# Designing a minibinder against a MarR family regulator

The target was a DNA-binding transcriptional regulator of the MarR family, from Rhodobacterales.

Target sequence: MSKDQARALQAAISTMVRIQKIMEPSLKTTHGTLKLAPPDIQTMRFISEHPGSMSNAVARFLGVVPTTMSSIVDRLVKRGFVSRVRPEENRRAVALHLTEAGADVFAKLAAEELESSERMLSFLNDAQREEFVACAIKIAEGLERLKDQAE

Its site combined an exposed helical face with a neighboring patch of helices and loops, where nonpolar side chains lay among charged ones. The binder was an 85-residue miniprotein.

Starting binder sequence: SYMRYLYDEAEDLIERLRRKAEEGGEEYADAADYLLDTLKWLFGDNDDDDALDRILSFAAPSPFSDFYYYALYDIIRAAQRALNA

Predicted structure:
Amino acid sequence: MSKDQARALQAAISTMVRIQKIMEPSLKTTHGTLKLAPPDIQTMRFISEHPGSMSNAVARFLGVVPTTMSSIVDRLVKRGFVSRVRPEENRRAVALHLTEAGADVFAKLAAEELESSERMLSFLNDAQREEFVACAIKIAEGLERLKDQAE
Amino acid sequence: SYMRYLYDEAEDLIERLRRKAEEGGEEYADAADYLLDTLKWLFGDNDDDDALDRILSFAAPSPFSDFYYYALYDIIRAAQRALNA
Repeated sequence: MSKDQARALQAAISTMVRIQKIMEPSLKTTHGTLKLAPPDIQTMRFISEHPGSMSNAVARFLGVVPTTMSSIVDRLVKRGFVSRVRPEENRRAVALHLTEAGADVFAKLAAEELESSERMLSFLNDAQREEFVACAIKIAEGLERLKDQAE
Repeated sequence: SYMRYLYDEAEDLIERLRRKAEEGGEEYADAADYLLDTLKWLFGDNDDDDALDRILSFAAPSPFSDFYYYALYDIIRAAQRALNA
């Protein structure tokens, strides 16, 4: 692996982050008007993908301790976006689900995120898109494995 | 480090919001919880300076370091606005 390739990656990521931040004030989004914190959105995403997940699974995904996770879940329940369910077979377990309102809000957020991803890919041709997405997934999976080994 | 300086400033401003909430106003407590949860999600829950410094030593040289800096600036700005409202 070339150090020049690593430096080029650093520069590209830095540019993407900088441009996204500069353009953020000129791009209004649905979730901006709902005043959801970034971890609130990530919590809703995880629950959308894994309905019925326990609070500890979400906390592990986010990298937060139980007290922080409780704060996030409490806020989402108070706003009517998440519900807590205790299964009859294990009343100590608390399963998390999006409510209908939570699912609707998250669908709008997901659509906005999809549009942003489409804009990013629009600079690439079809072959480049296919290869870029495959590589990005591979890197993400590798980083998840590295995180799990460090624990 | 500069990221540690910003982290400490954000944490101090959030604590000032909590103190203001004790004088009255659920909105100050809600703002403090919102911002603290965001800070803890970005950098983890830290019990001591050594643990915090280890996490920041990962974030500061990261290819995504600008994301963390902008997030801290946003937290600081939001806390300042809430304190001055």

Binder helix 2 lay across target P38 and P39 and reached target R75 and K78. A binder loop and helix 4 followed the target helix running from Q10 to E24.

All structures and binding effects here were predicted by computation, and none should be taken as an experimental finding. Each variant was built on, and compared with, the best design so far, called the parent. Swaps always refer to binder residues.

## The edges of helices 2 and 4

The first variant carried K40H and A78D, and its predicted affinity improved. In helix 4, A78 had made no lasting contact, whereas aspartate formed a salt bridge with target K35, a plausible source of the gain. Position 40 in helix 2 only grazed target T68 as either residue, and binder T38 lost contact with target P38 and P39. Both swaps passed into the new parent.

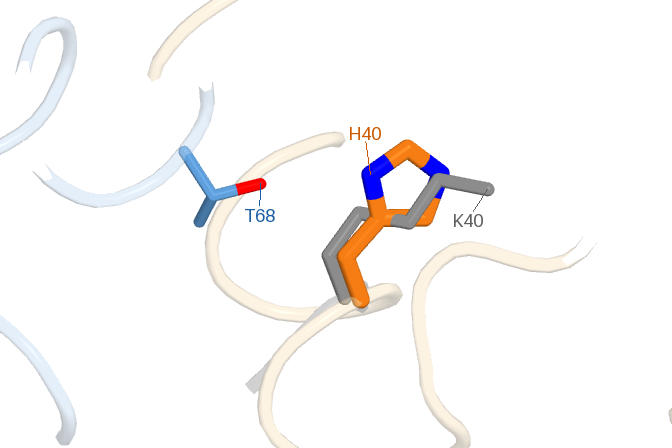
K40H beside target T68, with the old side chain in gray, the new one in orange and target residues in blue. Here and below, any dashes link polar atoms that lie close in one sampled model; the description keeps to bonds found in a majority of the models.

With D30E and D66L installed, the design was predicted to be an equivalent binder. The longer glutamate in helix 2 turned a glancing contact with target K78 into a salt bridge. In helix 4, leucine gave up a hydrogen bond to target S14, kept target V17 and added target R18. Gains and losses may have cancelled, and the parent stayed.

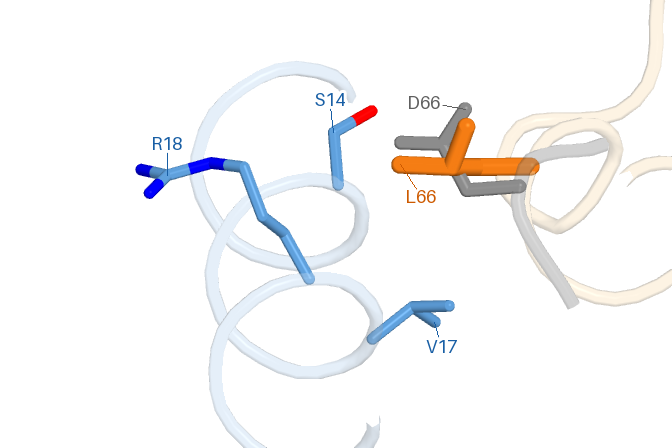
D66L with target S14, V17 and R18.

## Helix 2 and the surface around target P38

For binding to the target, Y34E with D45F was predicted to be strongly detrimental. In helix 2, Y34 had rested against target K35, L36 and A37. Glutamate kept only A37 of these and reached target R75, but brought its charge near target D40, a likely repulsion. In the following loop, phenylalanine lost the contact D45 had made with target V65.

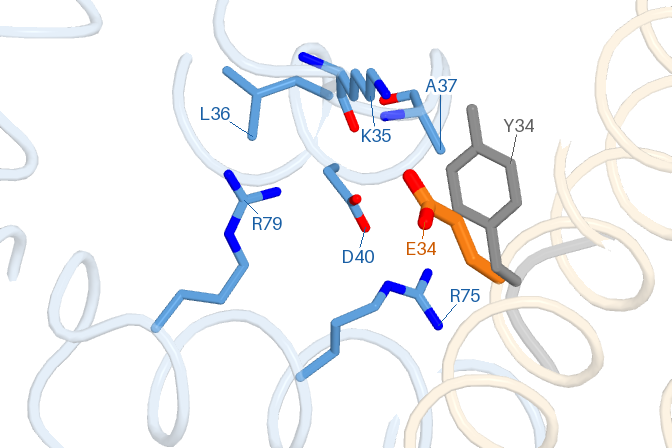
Y34E with target K35, L36, A37, D40, R75 and R79.

Next came D37S and D78R, and computed affinity worsened. In helix 2, D37 had touched target T68 and I72, hydrogen-bonded to target S71 and paired with target R75. Serine kept just a hydrogen bond to R75. Arginine at 78, positive like target K35, lost that salt bridge. Binder D33 took up bonds to target S71 and R75, apparently without making up the loss.

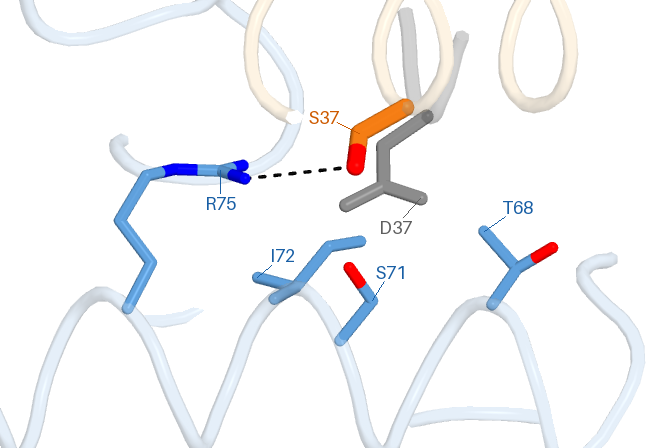
D37S with target T68, S71, I72 and R75.

With W41I and F64W in place, the model predicted a far inferior binder. W41 in helix 2 had covered target P38, P39, L62 and V64, while F64 in the loop before helix 4 had leaned on target I13. The variant could not be placed reliably, so its contacts were unknown. Isoleucine may have been too small for the first patch, or tryptophan too bulky for the second.

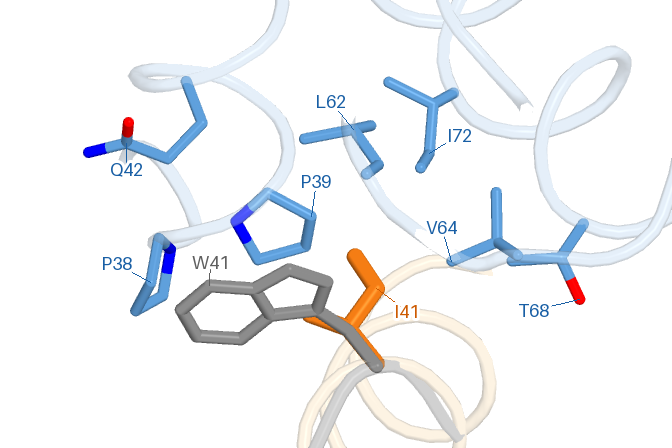
W41I, laid onto the parent's pose, with target P38, P39, Q42, L62, V64, T68 and I72.

## Acidic positions along both helices

The pair D66Q and D74N was detrimental to modelled binding. Both swaps removed a negative charge from helix 4. Glutamine lay against target S14 and V17 but lost the hydrogen bond to S14, and asparagine reduced the salt bridge with target K21 to a hydrogen bond. Binder Y34 also left target K35. Weaker attraction to K21 was a reasonable, unproven explanation.

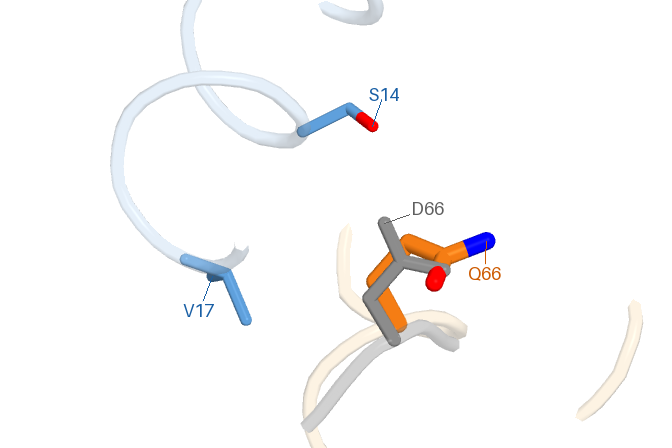
D66Q with target S14 and V17.

A variant combined E26G, D37Y and D66L, and predicted affinity fell sharply. No dependable binding arrangement emerged. Glycine removed the side chain that had paired with target K78 and may have destabilized helix 2, while tyrosine put a large neutral ring where D37 had met target S71 and R75. D66L, tolerated earlier, was the least likely cause.

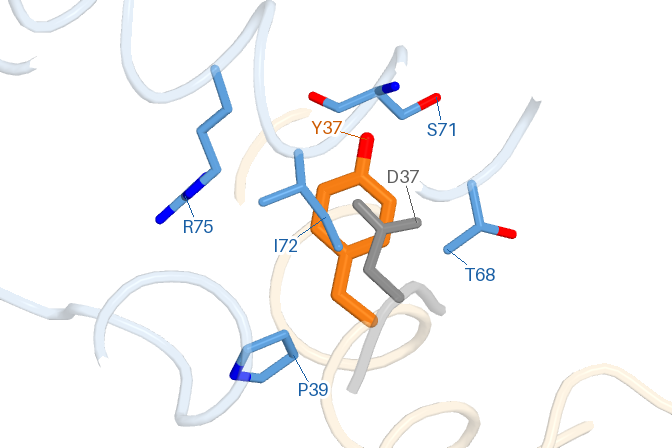
D37Y with target P39, T68, S71, I72 and R75.

Given D33I and F64V, the design was expected to be a much poorer binder. Position 33 in helix 2 only brushed target S71 and R75, before and after. Valine scarcely reached target I13, which phenylalanine had covered, although binder T38 regained target P38 and P39. The smaller loop side chain may have mattered, as may losing an acid near target R75.

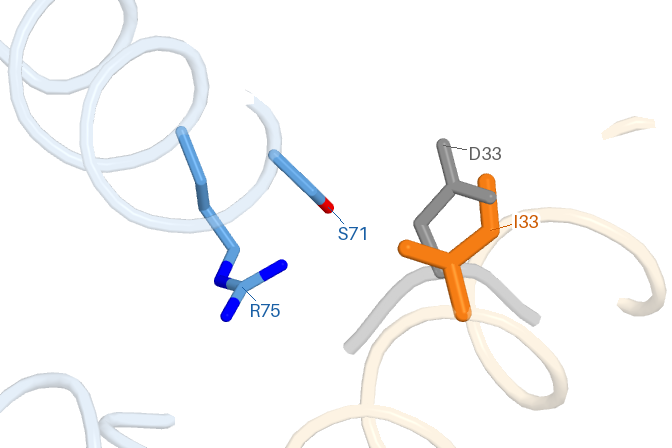
D33I with target S71 and R75.

## Helix 2 and the loops

For predicted binding, Y34F, W41Y and D45Q together were beneficial. F34 kept target K35, L36 and A37 and added target R75. Y41 covered the same four target residues as tryptophan had. Q45 stayed against target V65 and hydrogen-bonded to target T68, and binder T38 touched target P38 again. Keeping both rings while adding a polar contact seemed to suit this surface, though no swap could be credited alone. All three entered the new parent.

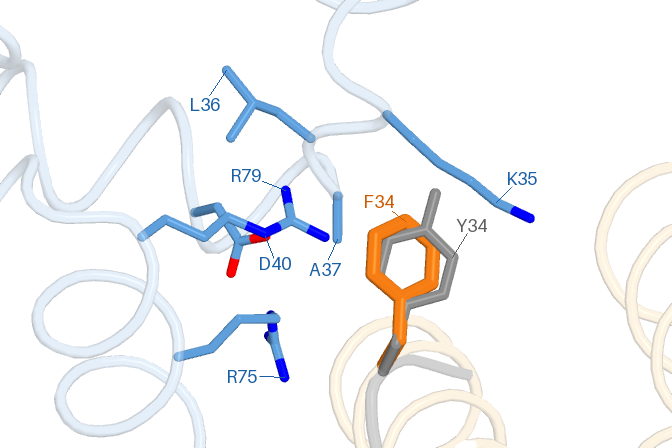
Y34F with target K35, L36, A37, D40, R75 and R79.

Q45E and P61A followed, and modelled affinity dropped steeply. The resulting complex was too uncertain to interpret. Glutamate lacks glutamine's ability to donate a hydrogen bond, yet aspartate had been tolerated here, so charge alone was an incomplete explanation. P61 had hardly met target Q10, but its rigid ring may have shaped the loop before helix 4.

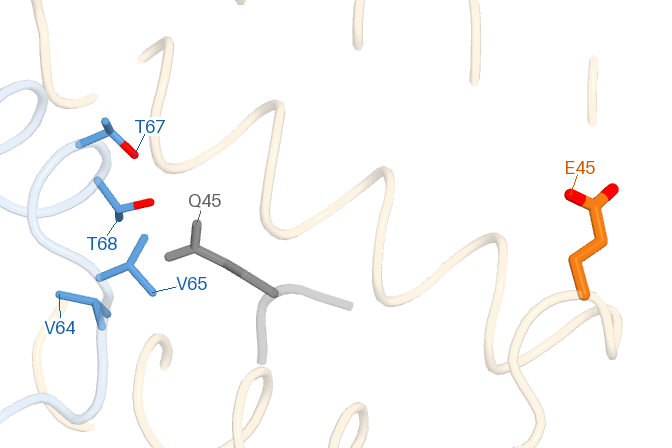
Q45E, laid onto the parent's pose, with target V64, V65, T67 and T68.

With S62D, F64I and Y70N installed, the prediction was for a far weaker binder. In the loop, D62 only skimmed target Q10, and isoleucine lost target I13. In helix 4, asparagine lost the contacts Y70 had made with target V17 and K21. Binder D66 also let go of target S14 and V17. Despite new contacts elsewhere, removing two rings appeared to loosen this side of the interface.

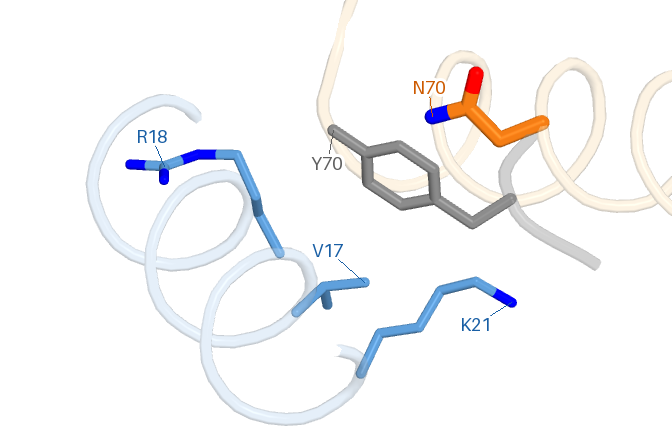
Y70N with target V17, R18 and K21.

The swaps F34V and P63Q were detrimental to computed binding. Valine retained target R75 but lost target K35, L36 and A37, suggesting that it lacked the reach of a ring. In the loop, glutamine made only faint contact with target I13, where proline had sat snugly. Binder H40 gained a hydrogen bond to target T68, while binder T38 and Q45 lost nonpolar contacts.

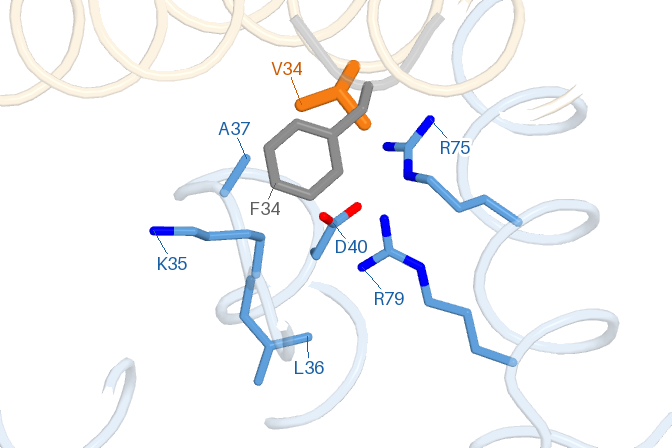
F34V with target K35, L36, A37, D40, R75 and R79.

## Both faces of the site

D37I and D66F were introduced together, and expected affinity worsened greatly. The model found no trustworthy placement. Isoleucine could supply neither the hydrogen bond to target S71 nor the salt bridge to target R75, and phenylalanine may have crowded the surface near target S14 and V17.

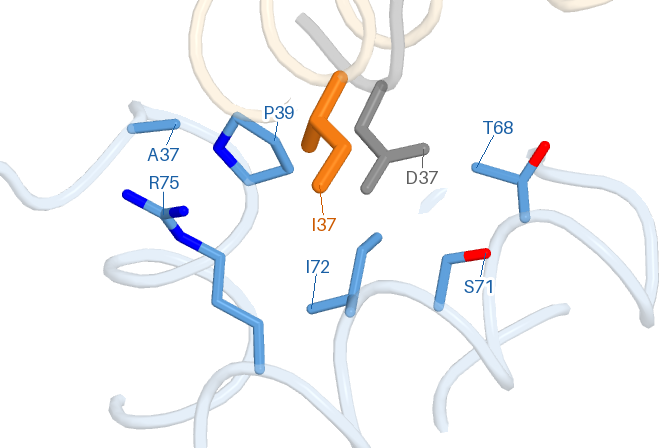
D37I with target A37, P39, T68, S71, I72 and R75.

Carrying F64M and D78Q, the design was modelled as a much inferior binder. Flexible methionine made no lasting contact in place of the ring on target I13. Glutamine lay against target K35 and hydrogen-bonded to its backbone, whereas D78 had only grazed it in this parent. Other contacts shifted both ways, but the loss at 64 looked the likelier cause.

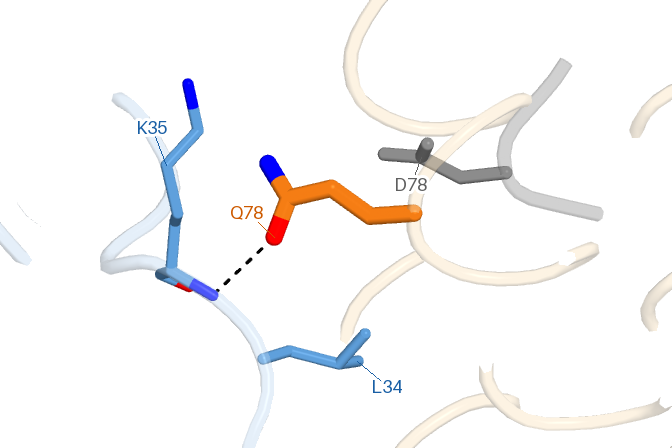
D78Q with target L34 and K35.

## Helix 4 and the surface around target V17

For binding, L35N with D66L was predicted to be beneficial. Position 35 in helix 2 had no stable target contact as either residue. L66 again exchanged the hydrogen bond to target S14 for contact with target R18, while keeping target V17. Leucine plausibly suited these nonpolar carbons, but it had brought no net gain alongside D30E, so L35N or the changed parent may have contributed. Both swaps were carried forward.

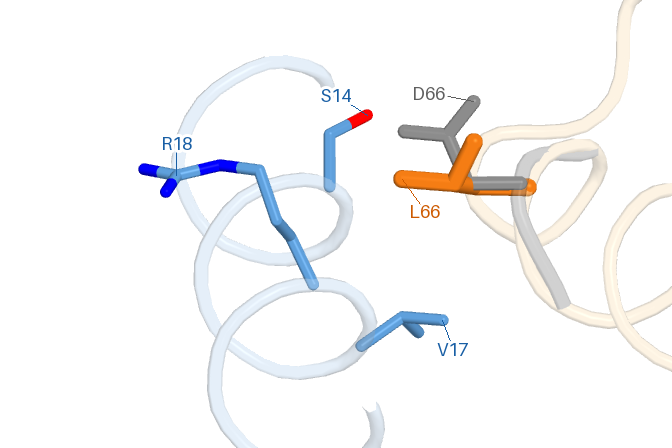
D66L with target S14, V17 and R18.

The next variant held L36Q and F67Y, and predicted affinity was maintained. Position 36 in helix 2 stayed clear of the target. In helix 4, tyrosine touched target V17 more lightly than phenylalanine had, while binder H40 gained a hydrogen bond to target T68. These small shifts may have balanced, and the parent was retained.

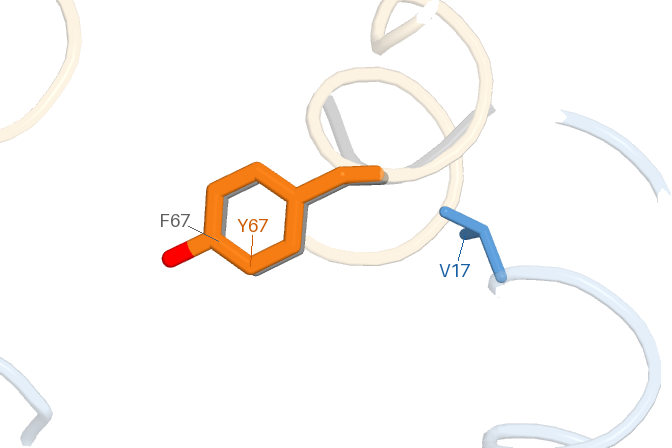
F67Y with target V17.

With S62V, P63I and Y70W installed, the binder was predicted to be far inferior. V62 lost a backbone hydrogen bond to target Q10, and I63 traded Q10 for target L9 while keeping target I13. W70 added target R18 to V17 and K21, but binder L66 lost R18. The contacts did not readily explain so large a drop, though removing proline may have unsettled the loop.

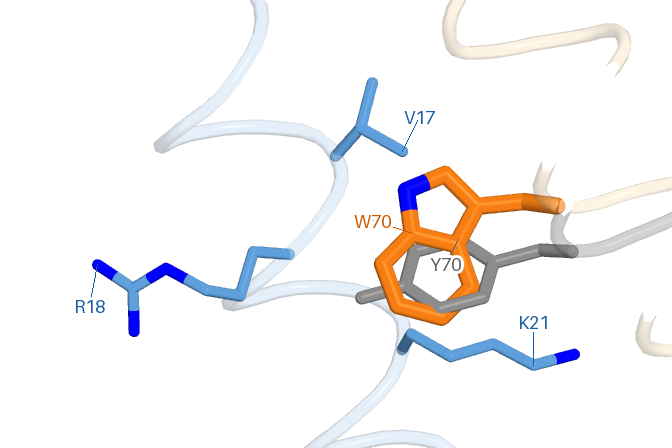
Y70W with target V17, R18 and K21.

## The whole interface

The best design overall was the parent established by L35N and D66L, which also carried Y34F, K40H, W41Y, D45Q and A78D. Its modelled interface was confident, and it was predicted to bind far better than the starting design.

Final binder sequence: SYMRYLYDEAEDLIERLRRKAEEGGEEYADAADFNLDTLHYLFGQNDDDDALDRILSFAAPSPFSLFYYYALYDIIRDAQRALNA

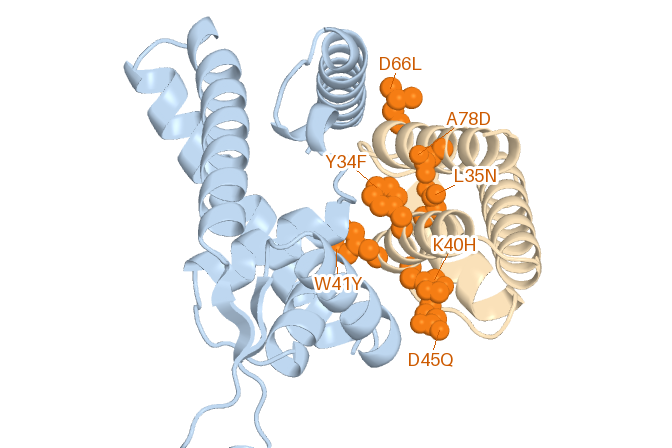
The final complex, with the target in pale blue, the binder in pale orange and side chains that differ from the start as orange spheres.

Since swaps always came in groups, preferences at single positions remained inferences. The predictions favored aromatic rings at binder 34, over target K35 to A37, and at binder 41, over target P38, P39, L62 and V64. Along the target's helical face, they favored binder P63 and F64 against I13, with leucine at 66 and tyrosine at 70 around V17.

Among polar residues, they favored aspartate at binder 37, facing target S71 and R75, and glutamine at 45, facing target T68. Acids at binder 26 and 30 complemented target K78, and those at 74 and 78 complemented target K21 and K35.

The predictions argued against exchanging the rings at 34, 41, 64 or 70 for nonaromatic side chains, placing an acid near target D40, or removing the loop prolines. They most consistently disfavored replacing binder D37 or F64, since every variant that changed either was expected to bind less well.